Scientist: The target is a winged helix DNA-binding protein from Roseibium sp., and the site mixes exposed aromatic and aliphatic side chains with glutamines and basic residues. How does an antibody Fv cover the greasy parts while satisfying the polar groups between them?

The target sequence is: MKSGDRSDLAAAILIDKLLNDAYVDRAPGHISRLQWSILRCLSRATPEEKTPTWIARFVGLTLAPVTRALESLSRRGLITRKKSLADGRQTTVSLTESGKQILDRDPLGSLAALISKLPDDKKSQFKQILQLISIQGMLDG

The starting Fv is: VH: EVQLQQSGPELVKPGASVKISCKASGYTRYVYYTNWVKQSHGKSLEWIGNIDHYDGSTSYNQKFKGKATLTVDKSSTTAYMELRSLTSEDSAVYYCTRSFFFFYLLPYWGQGTTLTVSS VL: DIVMTQSHKFMSTSVGDRVSITCKASQDIEFQLAWYQQKPGQSPKLLIYSASARFTGVPDRFTGSGSGTDFTFTISSVQAEDLAVYYCQQASSETYTFGGGTKLEIK

Folding the sequences together gives this model.
């Protein structure tokens, strides 16, 4: 098996741990990791309205779990679903005002705070390295 | 990998319209937009706009609003740019290129379509 | 809009020389910069992204550097096939903005 340097794998494991630590809230009614991904996706989307199929493609999942997550987010009043006027079979999704506001409590905020504590030169390098890895992954895929 | 094939060169008269096609082959889940870029002879590259291949939503450079109209085939493999009310200023090479969501990088380019507007 | 400026429209060089092409952004774009090569009669080709990362298959002689507003593209040992126009492009917003281009001429 070619998995790269053992220290490269250790770095990936630390990233996984940092993400897991950010998402530790287990209280009833918590917003799941997938649901946060959907909310973040919609907050950056242009245009604001997206189909469940588009959302599933973006988060890298099949439609079924995304549909269930959207149902839960809709019941909580965080998204709105509506049928397309041009095609009544196509549903679009957008954030509500509450959905926009709850992103102020995004659990990745704790990780962002850790990043903010880096010295300015290290912080800039870290952001550049993350973008490089992300883009390389997209170019390879 | 994504490969882009554009329609052939066009020679048209002033006042006419033209529709240029860009057919993609290959697939990646990360390529969301077809962009269009104008290059007048001996000049730089100007971004015209883009279209989301999935839902047909568009964004335009203000300079090209009213000049260009971007559409996609519902099969999602072919994008189109219609240029209307053509003048000699529209004579250029037009490229389609594809980009990622959130990352404004243009790794995939069509071969270009030369448009000549002549009386 | 972000304006991208390449101060030299033409640069003349010889095979084996080291050449640097500069690009300035009208505002801070951090490292969100790409470099493209356009050979005569061809479409643009991505060489560098994120200011300094080489795209797959790009030779080591091509490098990029800089951040913020000032960026440099360097060819460490120019070869005959490097005859092209080189464009910078800001990658910080969806309104893709290109520099005016620098044509590299080889004696």
């Amino acid at each position: 098996m070619k998995s790269g340097d053992r220290s490269d794998l250790a770095a990936a494991i630390l990233i996984d741990k940092l993400l897991n630590d950010a998402y530790v809230d287990r209280a009833p009614g918590h917003i799941s990791r997938l649901q946060w991904s959907i909310l973040r996706c919609l907050s950056r989307a242009t245009p604001e309205e997206k189909t469940p199929t588009w959302i599933a493609r973006f988060v890298g999942l099949t439609l079924a779990p995304v549909t269930r997550a959207l149902e839960s987010l809709s019941r909580r009043g965080l998204i709105t679903r509506k049928k397309s006027l041009a095609d009544g079979r196509q549903t679009t999704v957008s954030l509500t005002e509450s959905g926009k506001q709850i992103l102020d409590r995004d659990p990745l905020g704790s990780l962002a705070a850790l990043i903010s504590k880096l010295p300015d030169d290290k912080k800039s390098q870290f952001k550049q390295i993350l973008q490089l890895i992300s883009i390389q992954g997209m170019l390879d895929g | 990998e994504v490969q882009l094939q554009q329609s052939g060169p066009e020679l048209v008269k002033p006042g006419a319209s033209v529709k240029i096609s860009c057919k993609a082959s290959g697939y990646t889940r990360y390529v969301y937009y077809t962009n269009w870029v104008k290059q007048s002879h001996g000049k730089s590259l100007e971004w015209i706009g883009n279209i989301d291949h999935y839902d047909g939503s568009t964004s335009y450079n203000q300079k090209f609003k009213g000049k260009a109209t971007l559409t996609v085939d519902k099969s999602s493999t072919t994008a189109y740019m219609e240029l209307r009310s053509l003048t000699s200023e529209d004579s250029a090479v037009y490229y389609c290129t594809r980009s990622f969501f959130f990352f404004y990088l243009l790794p995939y380019w069509g071969q270009g379509t030369t448009l000549t507007v002549s009386s | 809009d972000i304006v991208m400026t390449q101060s030299h429209k033409f640069m003349s060089t010889s095979v084996g020389d080291r050449v640097s092409i500069t690009c300035k952004a009208s505002q801070d774009i951090e490292f969100q910069l790409a470099w493209y090569q356009q050979k005569p009669g061809q479409s643009p080709k991505l060489l560098i992204y994120s200011a300094s990362a080489r795209f797959t298959g790009v030779p080591d002689r091509f490098t990029g550097s800089g951040s913020g507003t000032d960026f440099t593209f360097t060819i460490s040992s120019v070869q005959a096939e490097d005859l092209a126009v080189y464009y910078c492009q800001q990658a910080s917003s969806e309104t893709y903005t290109f520099g005016g281009g620098t044509k590299l001429e080889i004696k």

Colleague: We can ask a structure prediction model, so all structures and outcomes here are computed rather than measured. H: and L: mark the antibody's heavy and light chains, numbered sequentially along each, and unprefixed residues belong to the target. Each candidate is compared with the parent sequence, the best design up to that point.

Scientist: L:F31, in CDR-L1, lies against K127, Q128 and Q131. What does L:F31E do?

Colleague: It is predicted to bind far more weakly, with no reliable binding arrangement. Glutamate could in principle pair with K127, but lysine and glutamine also have hydrocarbon stretches, and covering these with a ring probably matters more.

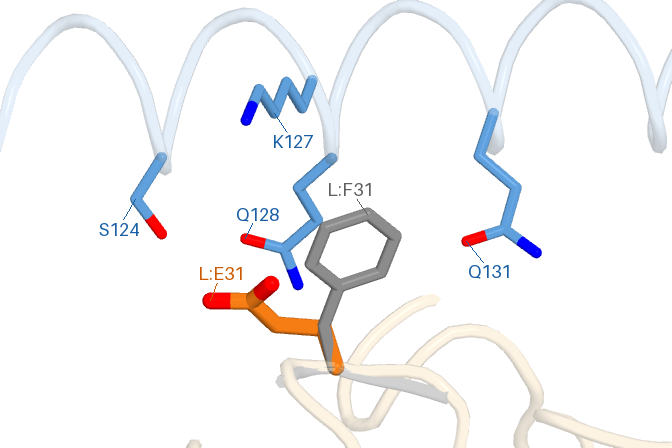
L:F31E is laid onto the parent's pose near K127, Q128 and Q131, with the old side chain gray, the new one orange and target residues blue. Each close-up shows one of several predicted models, with close polar atoms joined by dashes; the discussion ignores those that don't recur across predictions.

Scientist: H:Y33 in CDR-H1 only grazes T46. How does H:Y33W fare?

Colleague: It scores about level with the parent sequence, which stays. The tryptophan makes no consistent target contact, so its larger ring seems to have nothing to cover.

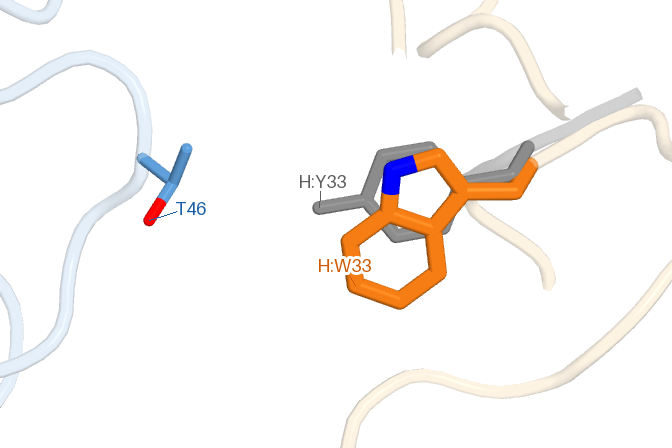
H:Y33W is shown with target T46.

Scientist: H:F103 in CDR-H3 rests on Q131, S134, I135 and M138. What about H:F103D?

Colleague: Expected affinity drops sharply, and the model cannot place the Fv with confidence. A short, charged side chain is costly to bury and is probably a poor partner for isoleucine and methionine.

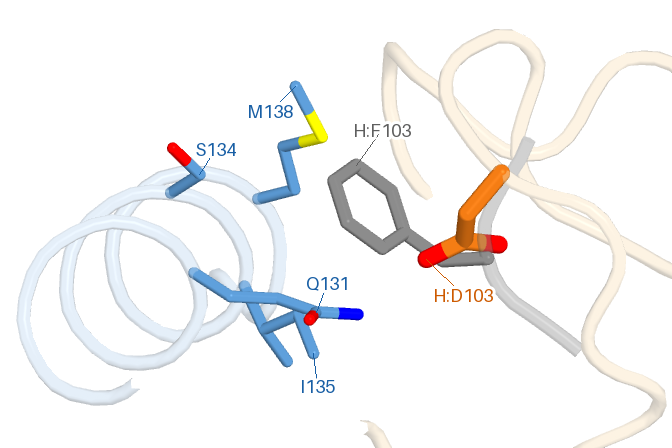
H:F103D is shown with Q131, S134, I135 and M138.

Scientist: Take H:Y32E, H:F103Y and L:S50Y together. Besides the H:F103 patch, they involve H:Y32, which touches W54 and R57, and L:S50, which has a backbone hydrogen bond with Q128.

Colleague: The candidate underperforms in silico and has no dependable pose. Losing the ring beside W54 or crowding Q128 could be responsible, but the three effects cannot be separated.

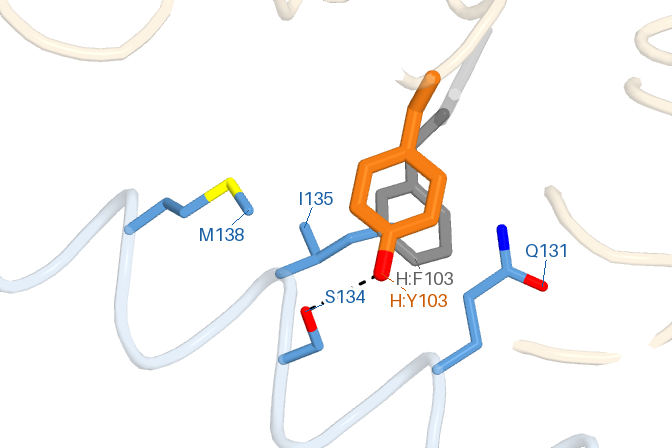
H:F103Y is shown beside Q131, S134, I135 and M138.

Scientist: What about H:Y30N, L:Y49W and L:S50D? H:Y30 contacts M138 and G141, framework residue L:Y49 touches I135 and hydrogen-bonds to Q136, and L:S50 bonds to Q128.

Colleague: That set is predicted to diminish binding greatly, leaving the docking uncertain. It removes a ring, enlarges another while dropping its hydroxyl, and adds a charge. Any of these might disturb the fit against this helix.

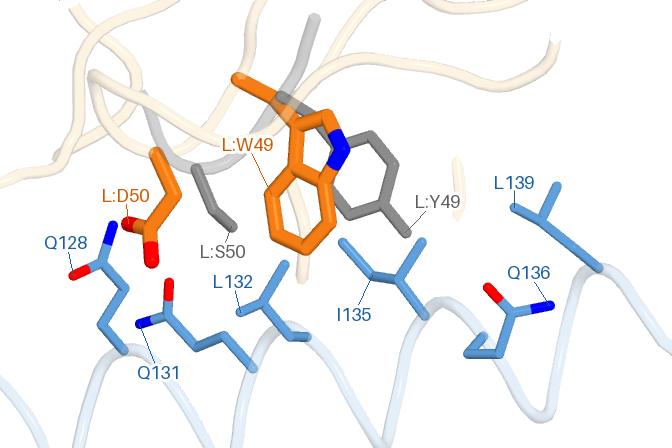
L:Y49W and L:S50D are shown with Q128, Q131, L132, I135, Q136 and L139.

Scientist: H:S57 touches P47, H:L105 brushes I135, and H:F103 covers its patch. What happens with H:S57N, H:F103L and H:L105V?

Colleague: The candidate scores far below the parent sequence, without a trustworthy pose. Both CDR-H3 side chains stay hydrophobic but shrink, so they may cover the helix less well, though H:S57N could also contribute.

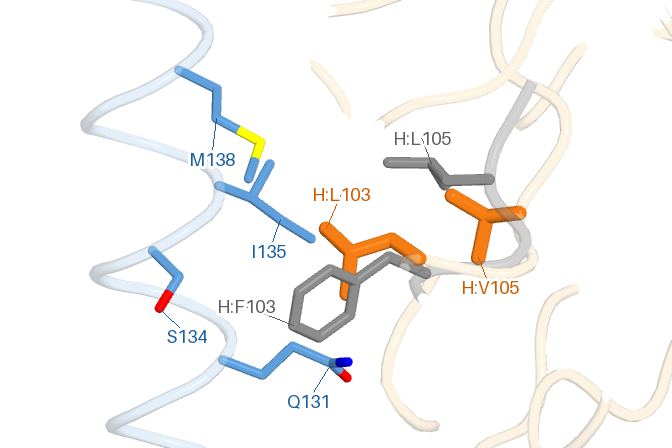
H:F103L and H:L105V are shown with Q131, S134, I135 and M138.

Scientist: Back at the ring over K127, Q128 and Q131, how does L:F31N do?

Colleague: It is expected to reduce affinity severely, and no convincing complex emerges. Since a neutral amide fares as poorly as glutamate, the likely cause is the loss of the broad nonpolar face rather than charge alone.

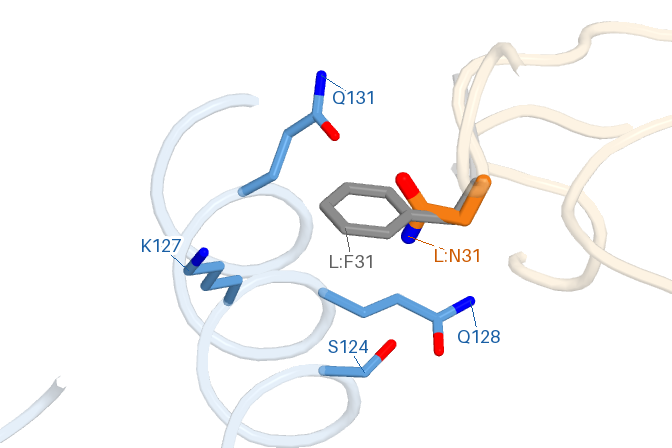
L:F31N is laid onto the parent's pose beside S124, K127, Q128 and Q131.

Scientist: H:F101 sits against W54 and F58, and H:F103 against Q131, S134, I135 and M138. What do H:F101Y and H:F103Y do together?

Colleague: The pair is predicted to bind more tightly and becomes the parent sequence. H:Y101 keeps both aromatic contacts and adds a hydrogen bond to W54. H:Y103 still covers Q131, I135 and M138, and now hydrogen-bonds to S134. Tyrosine plausibly suits both places because it keeps the ring while reaching a polar partner, although this candidate cannot apportion the credit.

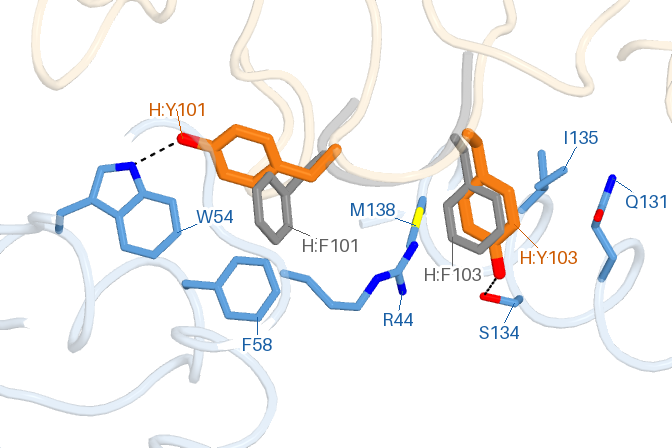
H:F101Y and H:F103Y are shown with W54, F58, Q131, S134, I135 and M138.

Scientist: Now H:Y32 lies against R57 and F58, and L:Q32 hydrogen-bonds to Q131. What about H:Y32G with L:Q32Y?

Colleague: They underperform in silico. The glycine has no stable contact, and L:Y32 only skims Q131. A new hydrogen bond from H:S57 to K50 apparently does not offset the lost packing and the lost bond to Q131.

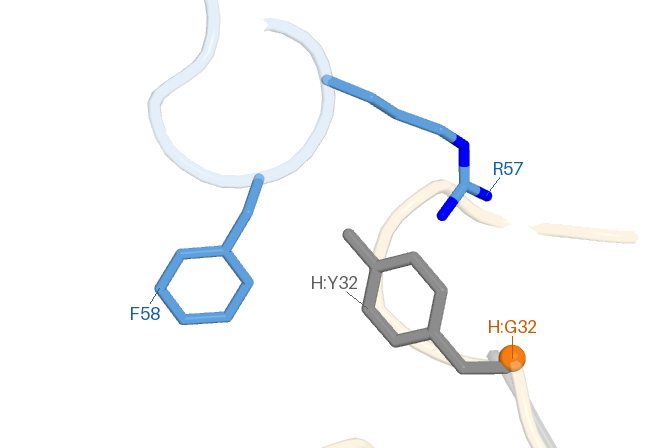
H:Y32G is shown with R57 and F58.

Scientist: Consider H:R29I, L:F31G and L:S50T. H:R29 lightly touches R57, G60 and G141, L:F31 covers K127, Q128 and Q131, and L:S50 now bonds to both glutamines.

Colleague: Predicted binding is much weaker, and the Fv's position is unresolved. Losing L:F31 is the natural suspect given the single mutations there, but the other two are not cleared.

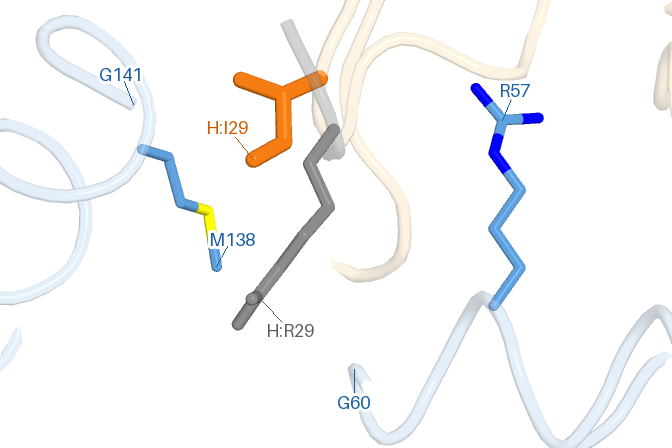
H:R29I is laid onto the parent's pose near R57, G60, M138 and G141.

Scientist: And H:R29Y with H:Y103L? They replace that lightly engaged arginine and the ring bonded to S134.

Colleague: This scores below the parent sequence, and the Fv docks differently. H:Y29 meets R44 and F58, while H:L103 shifts along the helix to Q128, Q131 and L132. Leucine may be unable to hold the tyrosine's place, or the new ring may draw the Fv elsewhere.

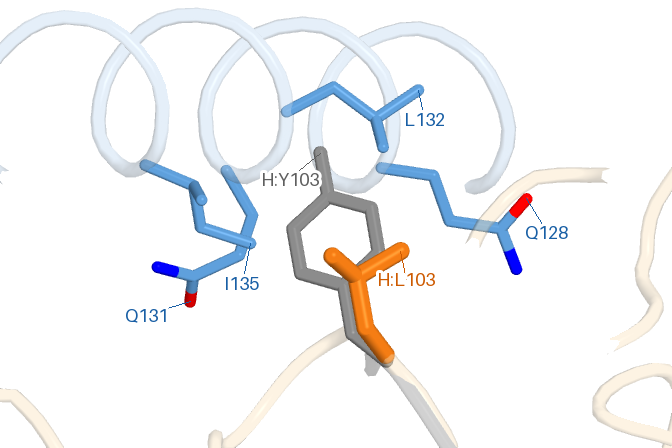
H:Y103L is shown with Q128, Q131, L132 and I135, the old binder laid onto the new pose.

Scientist: H:Y30 touches M138, H:Y32 touches R57 and F58, and H:Y103 spans Q131 to M138. How do H:Y30F, H:Y32F and H:Y103G fare?

Colleague: They underperform badly in silico, with no well-defined complex. Deleting the whole side chain at H:103 is the most drastic change and the likeliest cause, though two CDR-H1 hydroxyls disappear too.

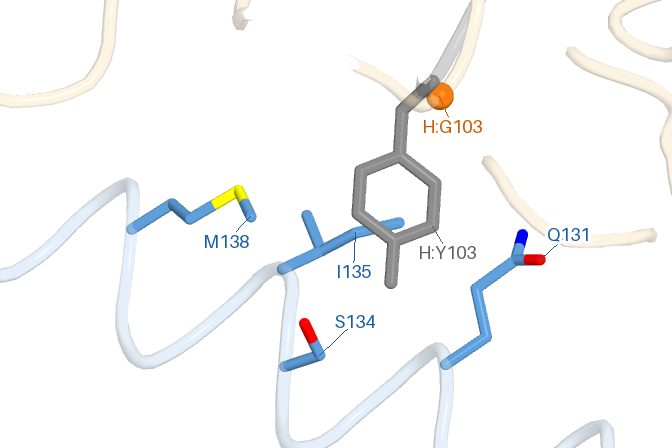
H:Y103G is laid onto the parent's pose beside Q131, S134, I135 and M138.

Scientist: What about H:R29S, H:Y103F and L:Q32E? The old residues brush R57, G60 and G141, bond to S134, and bond to Q131, respectively.

Colleague: Together they are expected to reduce affinity steeply, and the pose is unreliable. Phenylalanine cannot hydrogen-bond to S134, and glutamate cannot donate a hydrogen bond as glutamine can. Either might matter, as might the lost arginine.

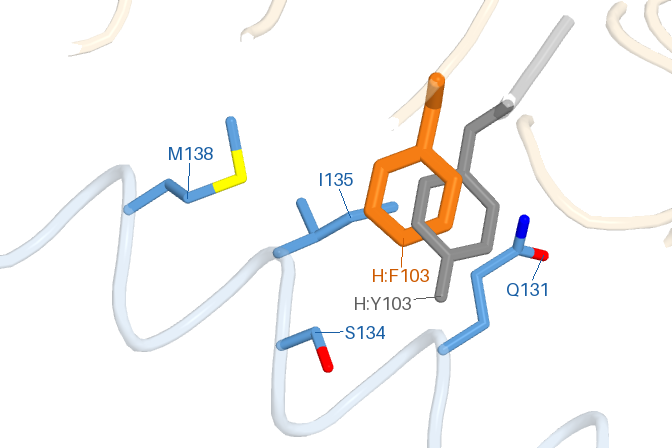
H:Y103F is shown with Q131, S134, I135 and M138.

Scientist: H:V31 just reaches R57, H:L105 rests on I135, and L:S92 has no regular target contact. What do H:V31I, H:L105Y and L:S92E give?

Colleague: They are predicted to boost binding, and all three enter the parent sequence. H:I31 nestles against W54, R57 and F58, while H:Y105 keeps the I135 contact and hydrogen-bonds to Q131. L:E92 still makes no lasting contact. The larger heavy-chain residues offer the likelier explanation, but neither is tested alone.

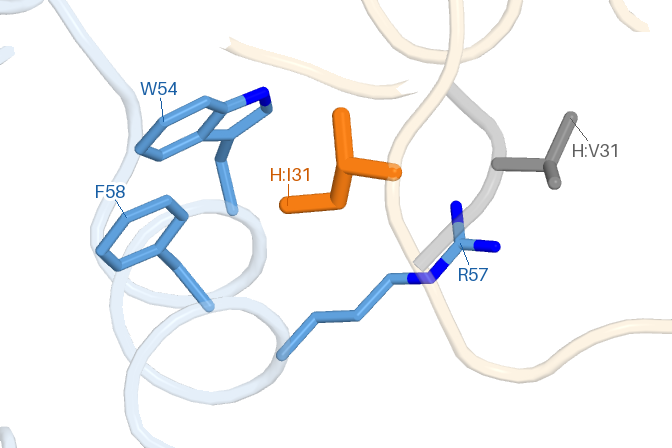
H:V31I is shown with W54, R57 and F58.

Scientist: L:A53 in CDR-L2 sits against L132. What does L:A53G do?

Colleague: It outperforms the parent sequence in silico and replaces it. The glycine hardly reaches L132, so local contacts do not explain the gain. Elsewhere, H:Y32 gains packing with W54 and F58 and a hydrogen bond to the F58 backbone, while H:I31 loses W54 and R57, and H:Y30 loses G141. Removing the methyl may let the Fv settle a little differently.

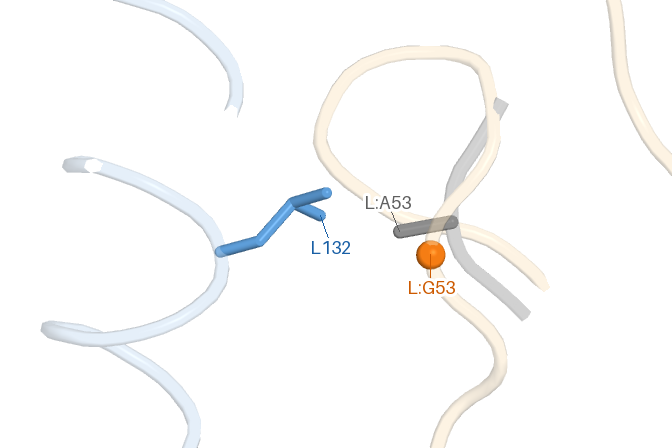
L:A53G is shown with L132.

Scientist: H:Y54 in CDR-H2 lies against R57 and hydrogen-bonds to it, and H:Y103 bonds to S134. How about H:Y54D with H:Y103F?

Colleague: The pair is predicted to bind more weakly. H:D54 forms a salt bridge with R57 but gives up the ring's packing, and H:F103 retains Q131, I135 and M138 without the S134 bond. The H:Y32 bond to the F58 backbone and a contact between H:D55 and W54 also vanish. The salt bridge seems insufficient to cover these losses.

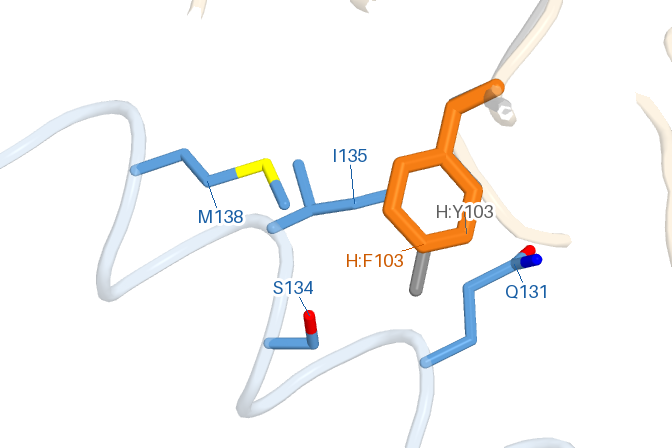
H:Y103F is shown beside Q131, S134, I135 and M138.

Scientist: And H:Y103F alone, at that same ring over Q131, I135 and M138 with its bond to S134?

Colleague: It scores far below the parent sequence, with no credible pose. This isolates the hydroxyl and suggests that its bond to S134 matters here. Context seems to count, though: the starting Fv docks with phenylalanine there, and the contacts do not explain why the loss is smaller alongside H:Y54D.

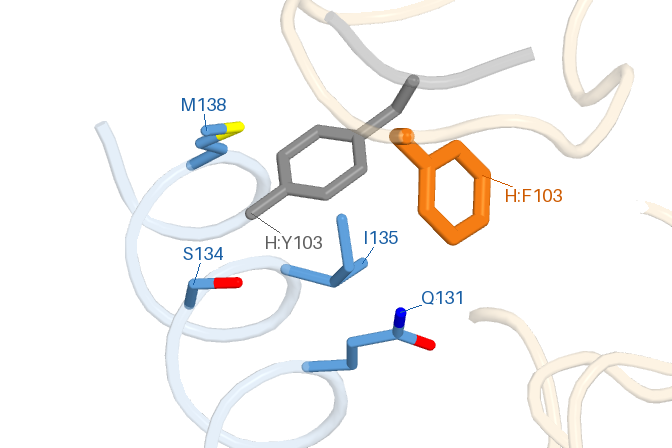
H:Y103F on its own is shown with Q131, S134, I135 and M138.

Scientist: Which design comes out best overall?

Colleague: The one carrying H:V31I, H:F101Y, H:F103Y, H:L105Y, L:A53G and L:S92E. It scores far above the start, although its predicted interface is only moderately confident.

Its sequence is: VH: EVQLQQSGPELVKPGASVKISCKASGYTRYIYYTNWVKQSHGKSLEWIGNIDHYDGSTSYNQKFKGKATLTVDKSSTTAYMELRSLTSEDSAVYYCTRSFYFYYYLPYWGQGTTLTVSS VL: DIVMTQSHKFMSTSVGDRVSITCKASQDIEFQLAWYQQKPGQSPKLLIYSASGRFTGVPDRFTGSGSGTDFTFTISSVQAEDLAVYYCQQAESETYTFGGGTKLEIK

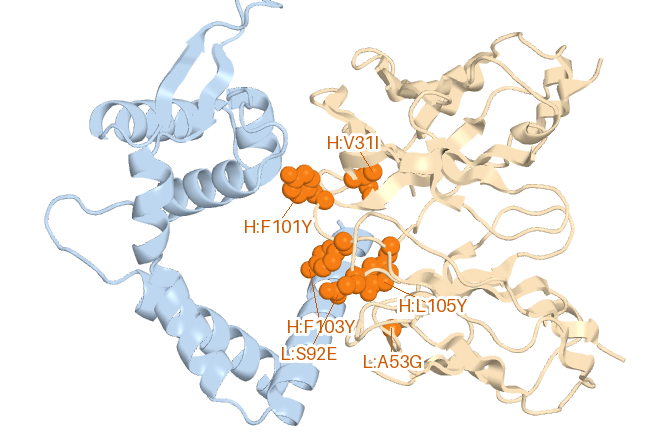
The whole final complex is shown with the target pale blue, the binder pale orange and the side chains that differ from the start as orange spheres.

Scientist: So what does this target want from a binder?

Colleague: The predictions favor aromatic rings over two patches, with hydroxyls where a polar partner is in reach. Along the helix from K127 to L139, the clearest preferences are phenylalanine at L:31 and tyrosine at H:103, which covers I135 and M138 while bonding to S134. H:Y105, L:Q32, L:S50 and L:S52 supply hydrogen bonds to the glutamines, and H:F100, L:Y49 and L:F55 cover the nonpolar residues. Glycine is favored over alanine at L:53.

Around W54, R57 and F58, the modelled contacts come largely from the rings of H:Y32, H:Y54, H:Y101 and H:F102, though none is tested alone. Extra bulk at H:33 brings no predicted gain. Above all, the predictions argue against replacing the rings at L:31 and H:103 with small or charged side chains, even when an opposite charge on the target lies nearby.